# Side-chain edits in a minibinder against arsenate reductase

The target was arsenate reductase: MIQADTPKRHVLFLCTHNSARSILAEGILNDLGSERFVAHSAGSQPAGQPNPHALELLSSRGIDTSSMRSKSWDEFAQPDAPRIDFIFTVCDNAAGETCPIWPGHPAKAHWGVPDPSQVRGEPEEVRKAFLQTYLQLRTRIELFLDLPLEKLEVADAQQRLQEMANRLRARGQ

The starting binder was: MKNLSEKERKEAIEFFKPLYNFRMQMARLLLDFLEDGDDEEVRREVYEKYLRYFLQQAKSYYPDLTDEEIMELVMQ

A model of the two together, with the target as the first chain:
């Protein structure tokens, strides 16, 4: 389908370090939804580079990771930065993380998932943790893409997405 | 179902059942938000899509199993 007259909407995934969860989410949305969306990620205290396990997982799924960066959310506050239509935080408040607060945006959804970079163990255990996080984020992104977003106001869409995320969290997902 | 030990079979069942139930619950949630979610064709399409999501996800962990084999384990 060609949507030549409809500009793509911009989605920003935030976590503190922009190394694992927000990197995975950016890759997933650009893979699944690139006809409709441009995904970005950022952190309030960026780690400097993406976590290698996150990049390896995305690459194993055929996603080009060569341009992905761990970067400050300040890049999206510049006058020439793209206007962001949807903001999702992916930090885990239940684990005591403090989610970054995006100034000047009145509504956002919180898609908190456990931090796979905290997992210690054998390489297979670490890879399994990243796969689990990937699948949790992919589930949320698939629901996002399945909503009739062209029929919803942005704030209403975010409210519905927050309700879905709350139900996922109640199920331990 | 080829060459799965009884231990491997039990592990697969314990993994697949919660994942399947989760995907079906998400399909139901999505239908509750859709304006045309009461329509039989829309309902069938959403459940079929979410079944495909489940199968793709399950094959990430068990790439040698067929769709039929995965469903057989879920229905235990």
């Amino acid at each position: 389908m060609i949507q030549a007259d409809t500009p793509k909407r911009h989605v920003l995934f935030l976590c503190t370090h922009n190394s694992a969860r927000s990197i995975l989410a950016e890759g997933i949305l650009n893979d699944l939804g690139s006809e409709r969306f441009v995904a970005h990620s950022a952190g309030s205290q960026p780690a400097g580079q993406p976590n290698p396990h996150a990049l390896e997982l995305l690459s194993s799924r055929g996603i080009d990771t060569s341009s992905m960066r761990s970067k400050s959310w300040d890049e999206f506050a510049q006058p020439d930065a793209p206007r962001i239509d949807f903001i999702f935080t992916v930090c885990d408040n239940a684990a005591g993380e403090t989610c970054p607060i995006w100034p000047g945006h009145p509504a956002k959804a919180h898609w908190g998932v456990p931090d796979p970079s905290q997992v210690r163990g054998e390489p297979e255990e670490v890879r399994k943790a990243f796969l689990q996080t990937y699948l949790q984020l992919r589930t949320r992104i698939e629901l996002f893409l399945d909503l009739p977003l062209e029929k919803l106001e942005v704030a209403d869409a975010q409210q519905r997405l927050q309700e879905m995320a709350n139900r996922l969290r109640a199920r331990g997902q | 179902m080829k060459n799965l030990s009884e231990k491997e079979r039990k592990e697969a069942i314990e993994f697949f059942k919660p994942l399947y139930n989760f995907r079906m619950q998400m399909a139901r949630l999505l239908l509750d938000f859709l304006e045309d979610g009461d329509d039989e064709e829309v309902r069938r399409e959403v459940y079929e899509k979410y079944l495909r999501y489940f199968l793709q996800q399950a094959k990430s962990y068990y790439p040698d199993l067929t769709d039929e084999e995965i469903m057989e384990l879920v229905m235990q």

All structures and changes in binding were computed predictions, not measurements.

## 1. Q25F and L30Y

The Q25F/L30Y variant was predicted to bind less tightly than the starting design, the initial reference. On the binder's first helix, Gln25 had hydrogen-bonded to target Arg171, and Leu30 had rested against target Asp146. Phenylalanine cannot make that hydrogen bond, and tyrosine needs more room than leucine. Either could have mattered, but the variant could not be placed reliably on the target, and both edits were dropped.

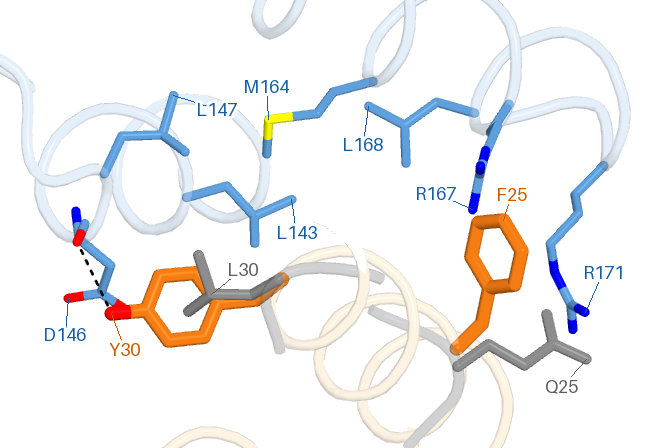
Q25F and L30Y near target Asp146 and Arg171, with old side chains in gray, new ones in orange and target residues in blue. Here and below, any dashes link polar atoms that lie close in one sampled model; only those that persist from model to model count as bonds in the text.

## 2. F33Q and Y53E

F33Q and Y53E together greatly strengthened predicted binding. At the end of the first helix, Gln33 kept the backbone hydrogen bond to target Arg160 and the contact with Met164, while leaning on Arg160 instead of Glu163. On the second helix, Glu53 gave up tyrosine's hydrogen bond to target Asp146 and put a like charge beside Glu142, which hardly explained the gain. A new salt bridge between binder Asp32 and target Arg167 may have contributed. Neither edit could be credited alone, and the variant became the reference.

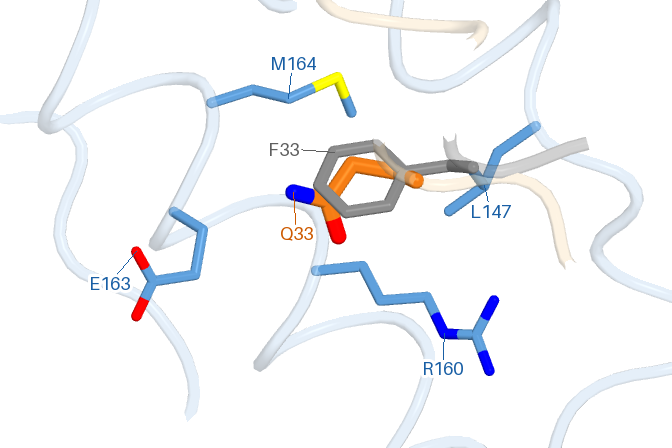
F33Q beside target Leu147, Arg160, Glu163 and Met164.

## 3. E35W and Y50W

The E35W and Y50W edits severely hurt predicted binding and were discarded. In a binder loop, Glu35 had formed a salt bridge with target Arg160, which Trp35 only grazed. On the second helix, Trp50 preserved tyrosine's hydrogen bond to target Asp146 and added contacts with Thr139, Glu142 and Leu143. The lost charge pair, or the strain of fitting a larger ring, may have outweighed that extra packing.

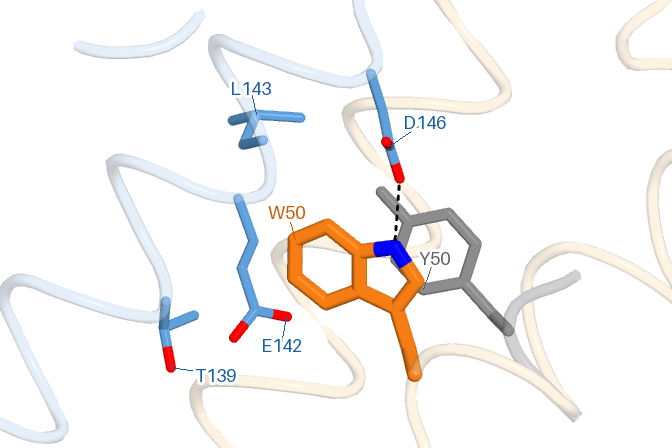
Y50W with target Thr139, Glu142, Leu143 and Asp146.

## 4. L30Y and Q33R

For predicted binding, L30Y with Q33R was highly detrimental, and the reference stood. Binder Leu30 had lain against target Asp146 and Leu147, and binder Gln33 against target Arg160 and Met164. No dependable bound structure emerged. Tyrosine at position 30 had now appeared in two weaker variants, suggesting crowding, although Arg33 might also have been repelled by target Arg160.

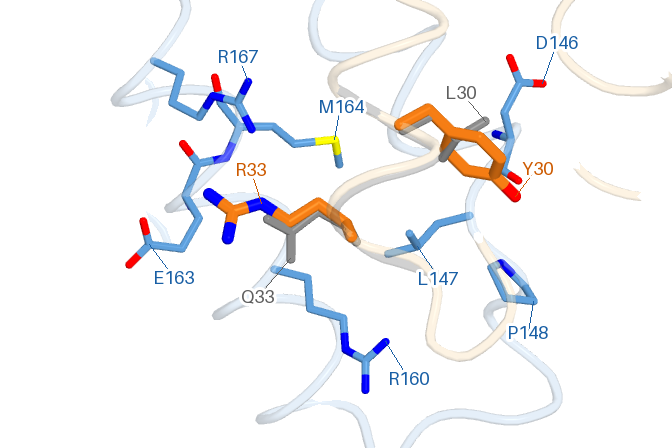
L30Y and Q33R overlaid on the reference pose, near target Asp146, Leu147 and Arg160.

## 5. L29H and Y50R

With L29H and Y50R in place, the target was predicted to be engaged far worse than by the reference. Leu29, on the first helix, had nestled among target Met164, Arg167 and Leu168, while binder Tyr50 had hydrogen-bonded to target Asp146. Polar histidine probably suited that largely nonpolar patch poorly, and flexible arginine is an imperfect substitute for a rigid ring. The variant's placement was too uncertain to test either idea, and neither edit was kept.

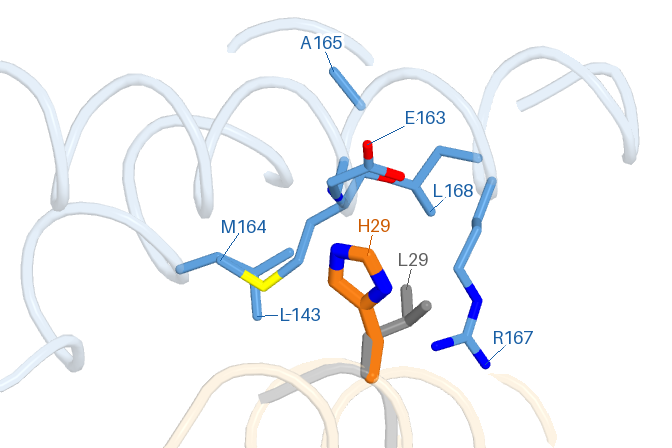
L29H superimposed on the reference pose, among target Met164, Arg167 and Leu168.

## 6. M26Y and K49R

The M26Y/K49R variant was computed to bind far less tightly than the reference and was set aside. Met26, on the first helix, had touched target Thr139 and Leu143, and Lys49, on the second, had paired with target Asp146. Because arginine conserves lysine's charge, suspicion fell on the bulky ring that replaced a pliable methionine, though there was no trustworthy pose to confirm this.

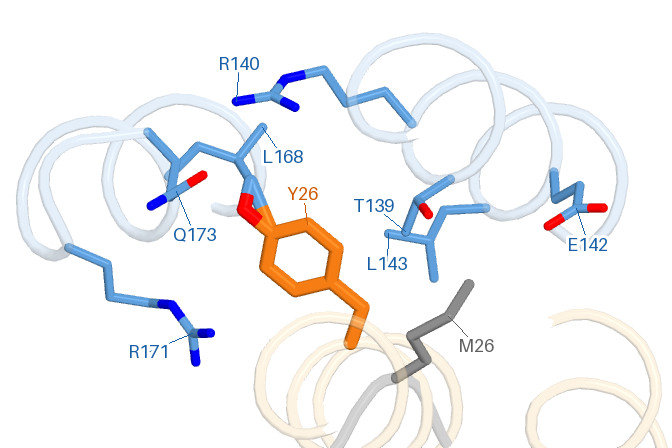
M26Y near target Thr139, Arg140, Leu143 and Leu168.

## 7. Q25H and L29R

Q25H and L29R sharply weakened predicted binding, so the reference was retained. Binder Gln25 had lain along target Arg171, and binder Leu29 against target Met164, Arg167 and Leu168. The new contacts could not be determined. As in step 5, a polar replacement for Leu29 was a plausible cause, here with the added liability of a positive charge near target Arg167.

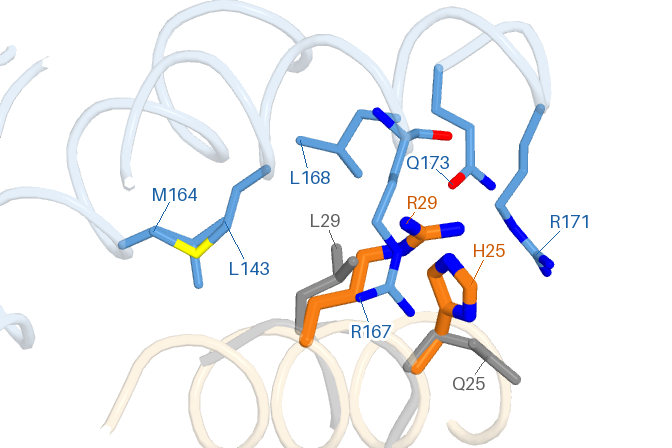
Q25H and L29R overlaid on the reference pose, beside target Met164, Arg167, Leu168 and Arg171.

## 8. D32L and L34Y

The D32L and L34Y edits badly hurt modelled binding and were not carried forward. Asp32, late in the first helix, had supplied the salt bridge to target Arg167, and Leu34, in the following loop, had touched target Pro148. Leucine cannot replace a charge pair, which offered one explanation, but without a credible bound model the part played by Tyr34 remained open.

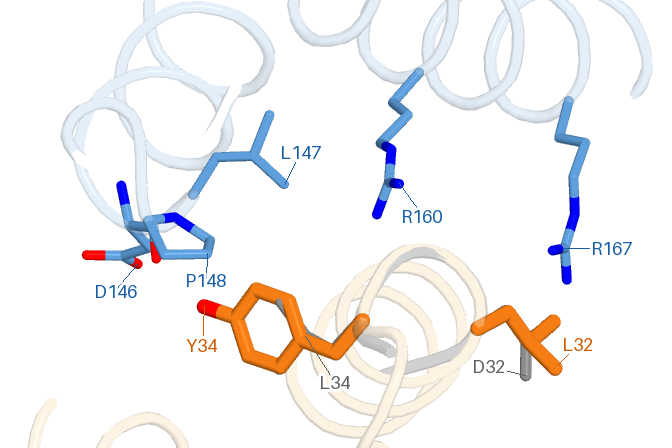
D32L and L34Y placed on the reference pose, near target Pro148 and Arg167.

## 9. F22D and R23Y

As far as predicted binding went, F22D with R23Y was detrimental, and the reference was unchanged. On the first helix, Phe22 had contacted target Thr139, Leu168 and Gln173, whereas Asp22 found no lasting partner. Binder Arg23 had formed a salt bridge with target Glu142, which Tyr23 replaced with a hydrogen bond while resting on target Thr139. The loss of aromatic packing, of the charge pair, or of both could have been responsible.

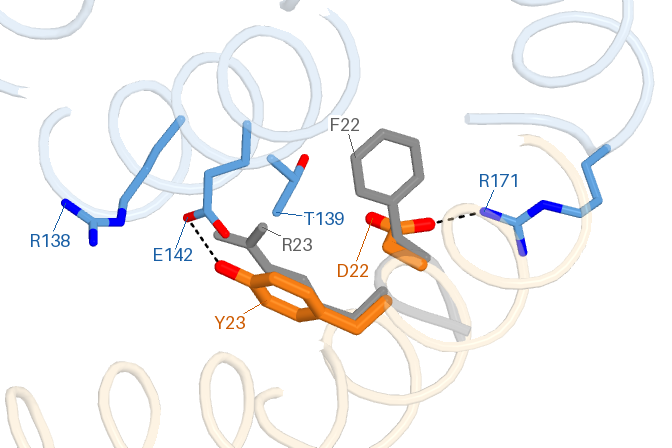
F22D and R23Y near target Thr139 and Glu142, with the old binder overlaid on the new pose.

## 10. Q33F and Y50G

With Q33F and Y50G, modelled engagement of the target was much poorer, and both edits were dropped. Binder Phe33 retained glutamine's backbone hydrogen bond to target Arg160 and lay against Leu143, Met164 and Arg167. Binder Gly50, however, lost the hydrogen bond to target Asp146 and made no stable contact. Glycine also tends to destabilize helices, making Y50G the likelier cause.

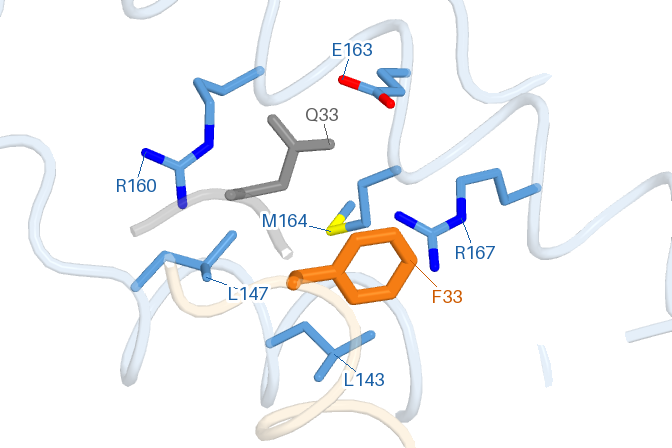
Q33F among target Leu143, Arg160, Met164 and Arg167.

## 11. F22D and Q56R

The F22D/Q56R variant was predicted to bind more tightly than the reference, and replaced it. The binder shifted on the target, and its Asp22 traded phenylalanine's packing for a salt bridge with target Arg140. Binder Phe15 gained contacts with target Lys128, Leu131 and Gln132, while binder Leu34 left target Pro148. On the second helix, Gln56 had lacked a steady partner, and Arg56 now sat near the like charge of target Arg138.

The new salt bridge and packing seemed the more probable sources of the gain. Yet F22D had also been part of the weaker variant in step 9, so the outcome evidently depended on the accompanying edit.

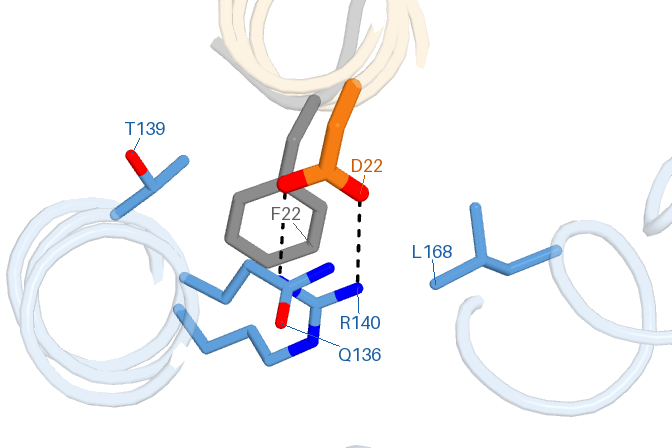
F22D beside target Gln136, Thr139, Arg140 and Leu168, with the old binder superimposed on the new pose.

## 12. Q33Y and Y50V

Q33Y and Y50V greatly weakened computed binding and were rejected. Binder Gln33 had fitted against target Leu147, Arg160 and Met164, and binder Tyr50 had hydrogen-bonded to target Asp146 and the Leu143 backbone. Valine's side chain can make neither bond. The result was consistent with a need for Tyr50, although the variant's pose was unresolved and Tyr33 may have contributed.

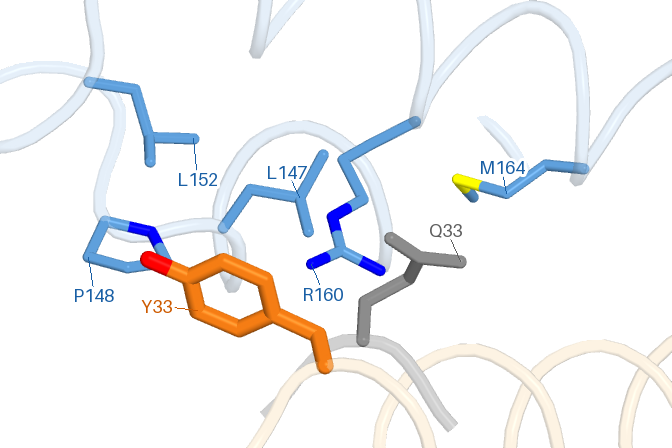
Q33Y near target Leu147, Pro148, Arg160 and Met164.

## 13. Q33F and Y61E

The Q33F and Y61E edits were roughly neutral for predicted binding, leaving the reference in place. Binder Phe33 kept the backbone bond to target Arg160 and touched Glu163, Met164 and Arg167. On the second helix, Tyr61 had contacted target Arg61 and Leu131; Glu61 instead formed a salt bridge with target Arg127, close to the like-charged Glu124. Unless the edits offset each other, phenylalanine was acceptable at position 33, which pointed further to Y50G as the problem in step 10.

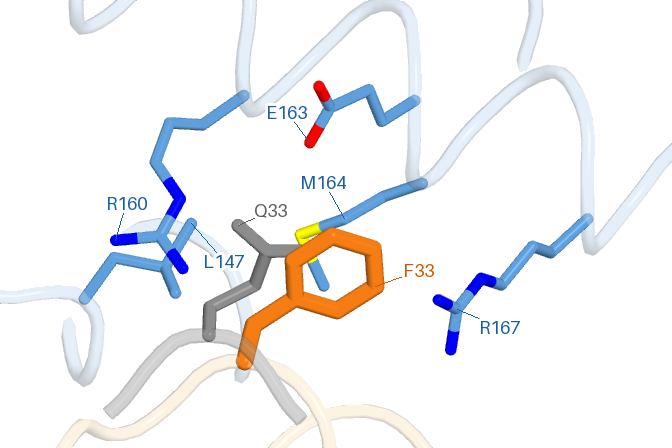
Q33F with target Arg160, Glu163, Met164 and Arg167.

## 14. R56W and Y62D

In terms of predicted binding, R56W with Y62D was about neutral, and neither was adopted. Binder Trp56 removed the like charge near target Arg138 but found no steady partner. Nor did Asp62, in the binder loop where tyrosine had only brushed target Lys128. Binder Tyr61 lost its contacts, while binder Leu34 regained target Pro148, so small gains and losses may have balanced.

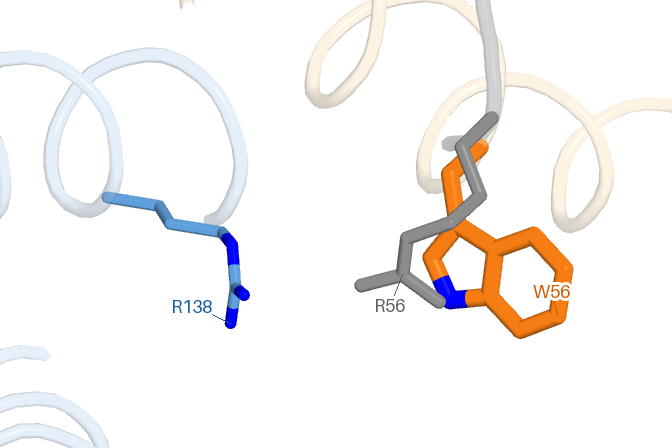
R56W beside target Arg138.

## 15. E11A and K49R

With E11A and K49R in place, the target was predicted to be engaged about as well as by the reference, which was retained. Early in the first helix, Ala11 only skimmed target Lys128, as glutamate had. Binder Arg49 maintained lysine's salt bridge with target Asp146. Either positive side chain apparently served, supporting M26Y as the main liability in step 6.

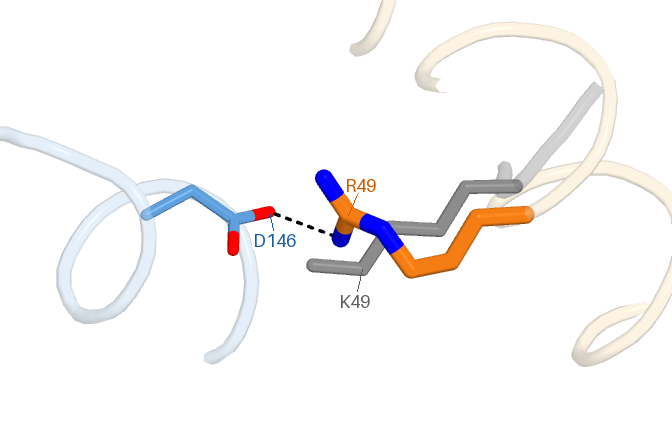
K49R beside target Asp146.

## 16. L19Q and L30I

The L19Q/L30I variant was predicted to bind far less tightly than the reference and was discarded. On the first helix, Leu19 had met target Gln132 and Leu135, and binder Leu30 had met target Leu143, Asp146 and Leu147. Glutamine would bring polarity to a hydrophobic contact, while isoleucine branches nearer the backbone and might fit differently. No reliable complex was obtained to distinguish these possibilities.

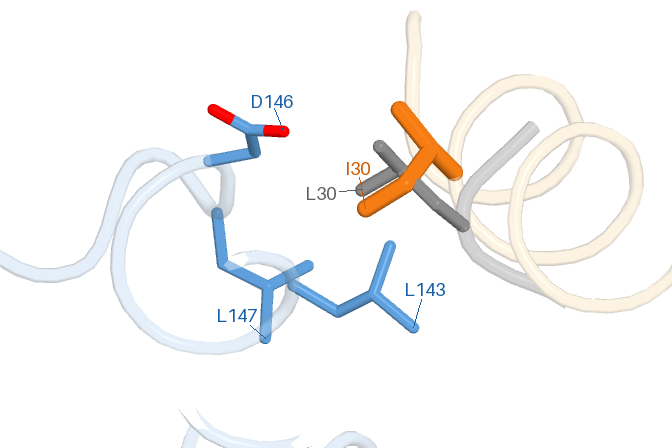
L30I near target Leu143, Asp146 and Leu147.

## The final design and what the predictions favored

The best design overall came from step 11, carried F22D, F33Q, Y53E and Q56R, and was predicted to bind far better than the start.

Its sequence was: MKNLSEKERKEAIEFFKPLYNDRMQMARLLLDQLEDGDDEEVRREVYEKYLREFLRQAKSYYPDLTDEEIMELVMQ

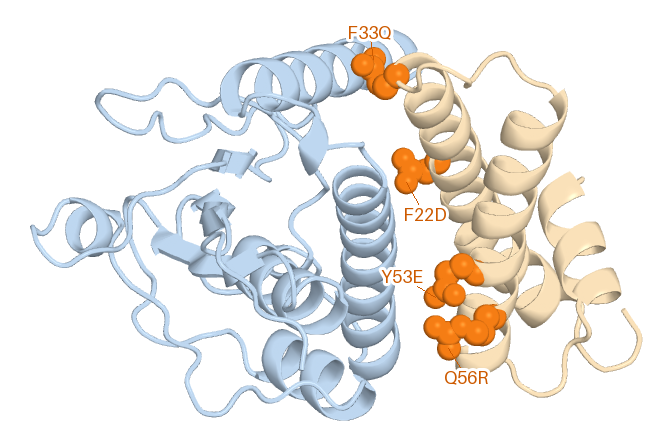
The final complex, with the target in pale blue, the binder in pale orange and the side chains that differ from the start as orange spheres.

The predictions favored a hydrophobic stripe along the binder's first helix. Phe15 and Leu19 covered the target around Leu131 and Leu135, while binder Met26, Leu29 and Leu30 covered target Leu143, Leu147, Met164 and Leu168. Complementary charges bordered this stripe, with binder Asp22, Arg23 and Asp32 pairing with target Arg140, Glu142 and Arg167, respectively. On the second helix, the preference was for tyrosine at position 50 and lysine or arginine at 49, both directed at target Asp146. Binder Glu53 paired with target Arg138 in the final pose, and binder Gln57, Ser60 and Tyr61 hydrogen-bonded to target Arg61.

Because edits came in pairs, preferences at single positions remained inferences. Binder positions 11, 56, 61 and 62 appeared tolerant, and position 33 seemed to accept glutamine or phenylalanine. The predictions argued against polar residues at 19 or 29, tyrosine at 26, tyrosine or isoleucine at 30, hydrophobic replacements for the acids at 32 and 35, and every tested substitute for Tyr50. Overall, they favored close-fitting nonpolar side chains flanked by matched charges over added bulk.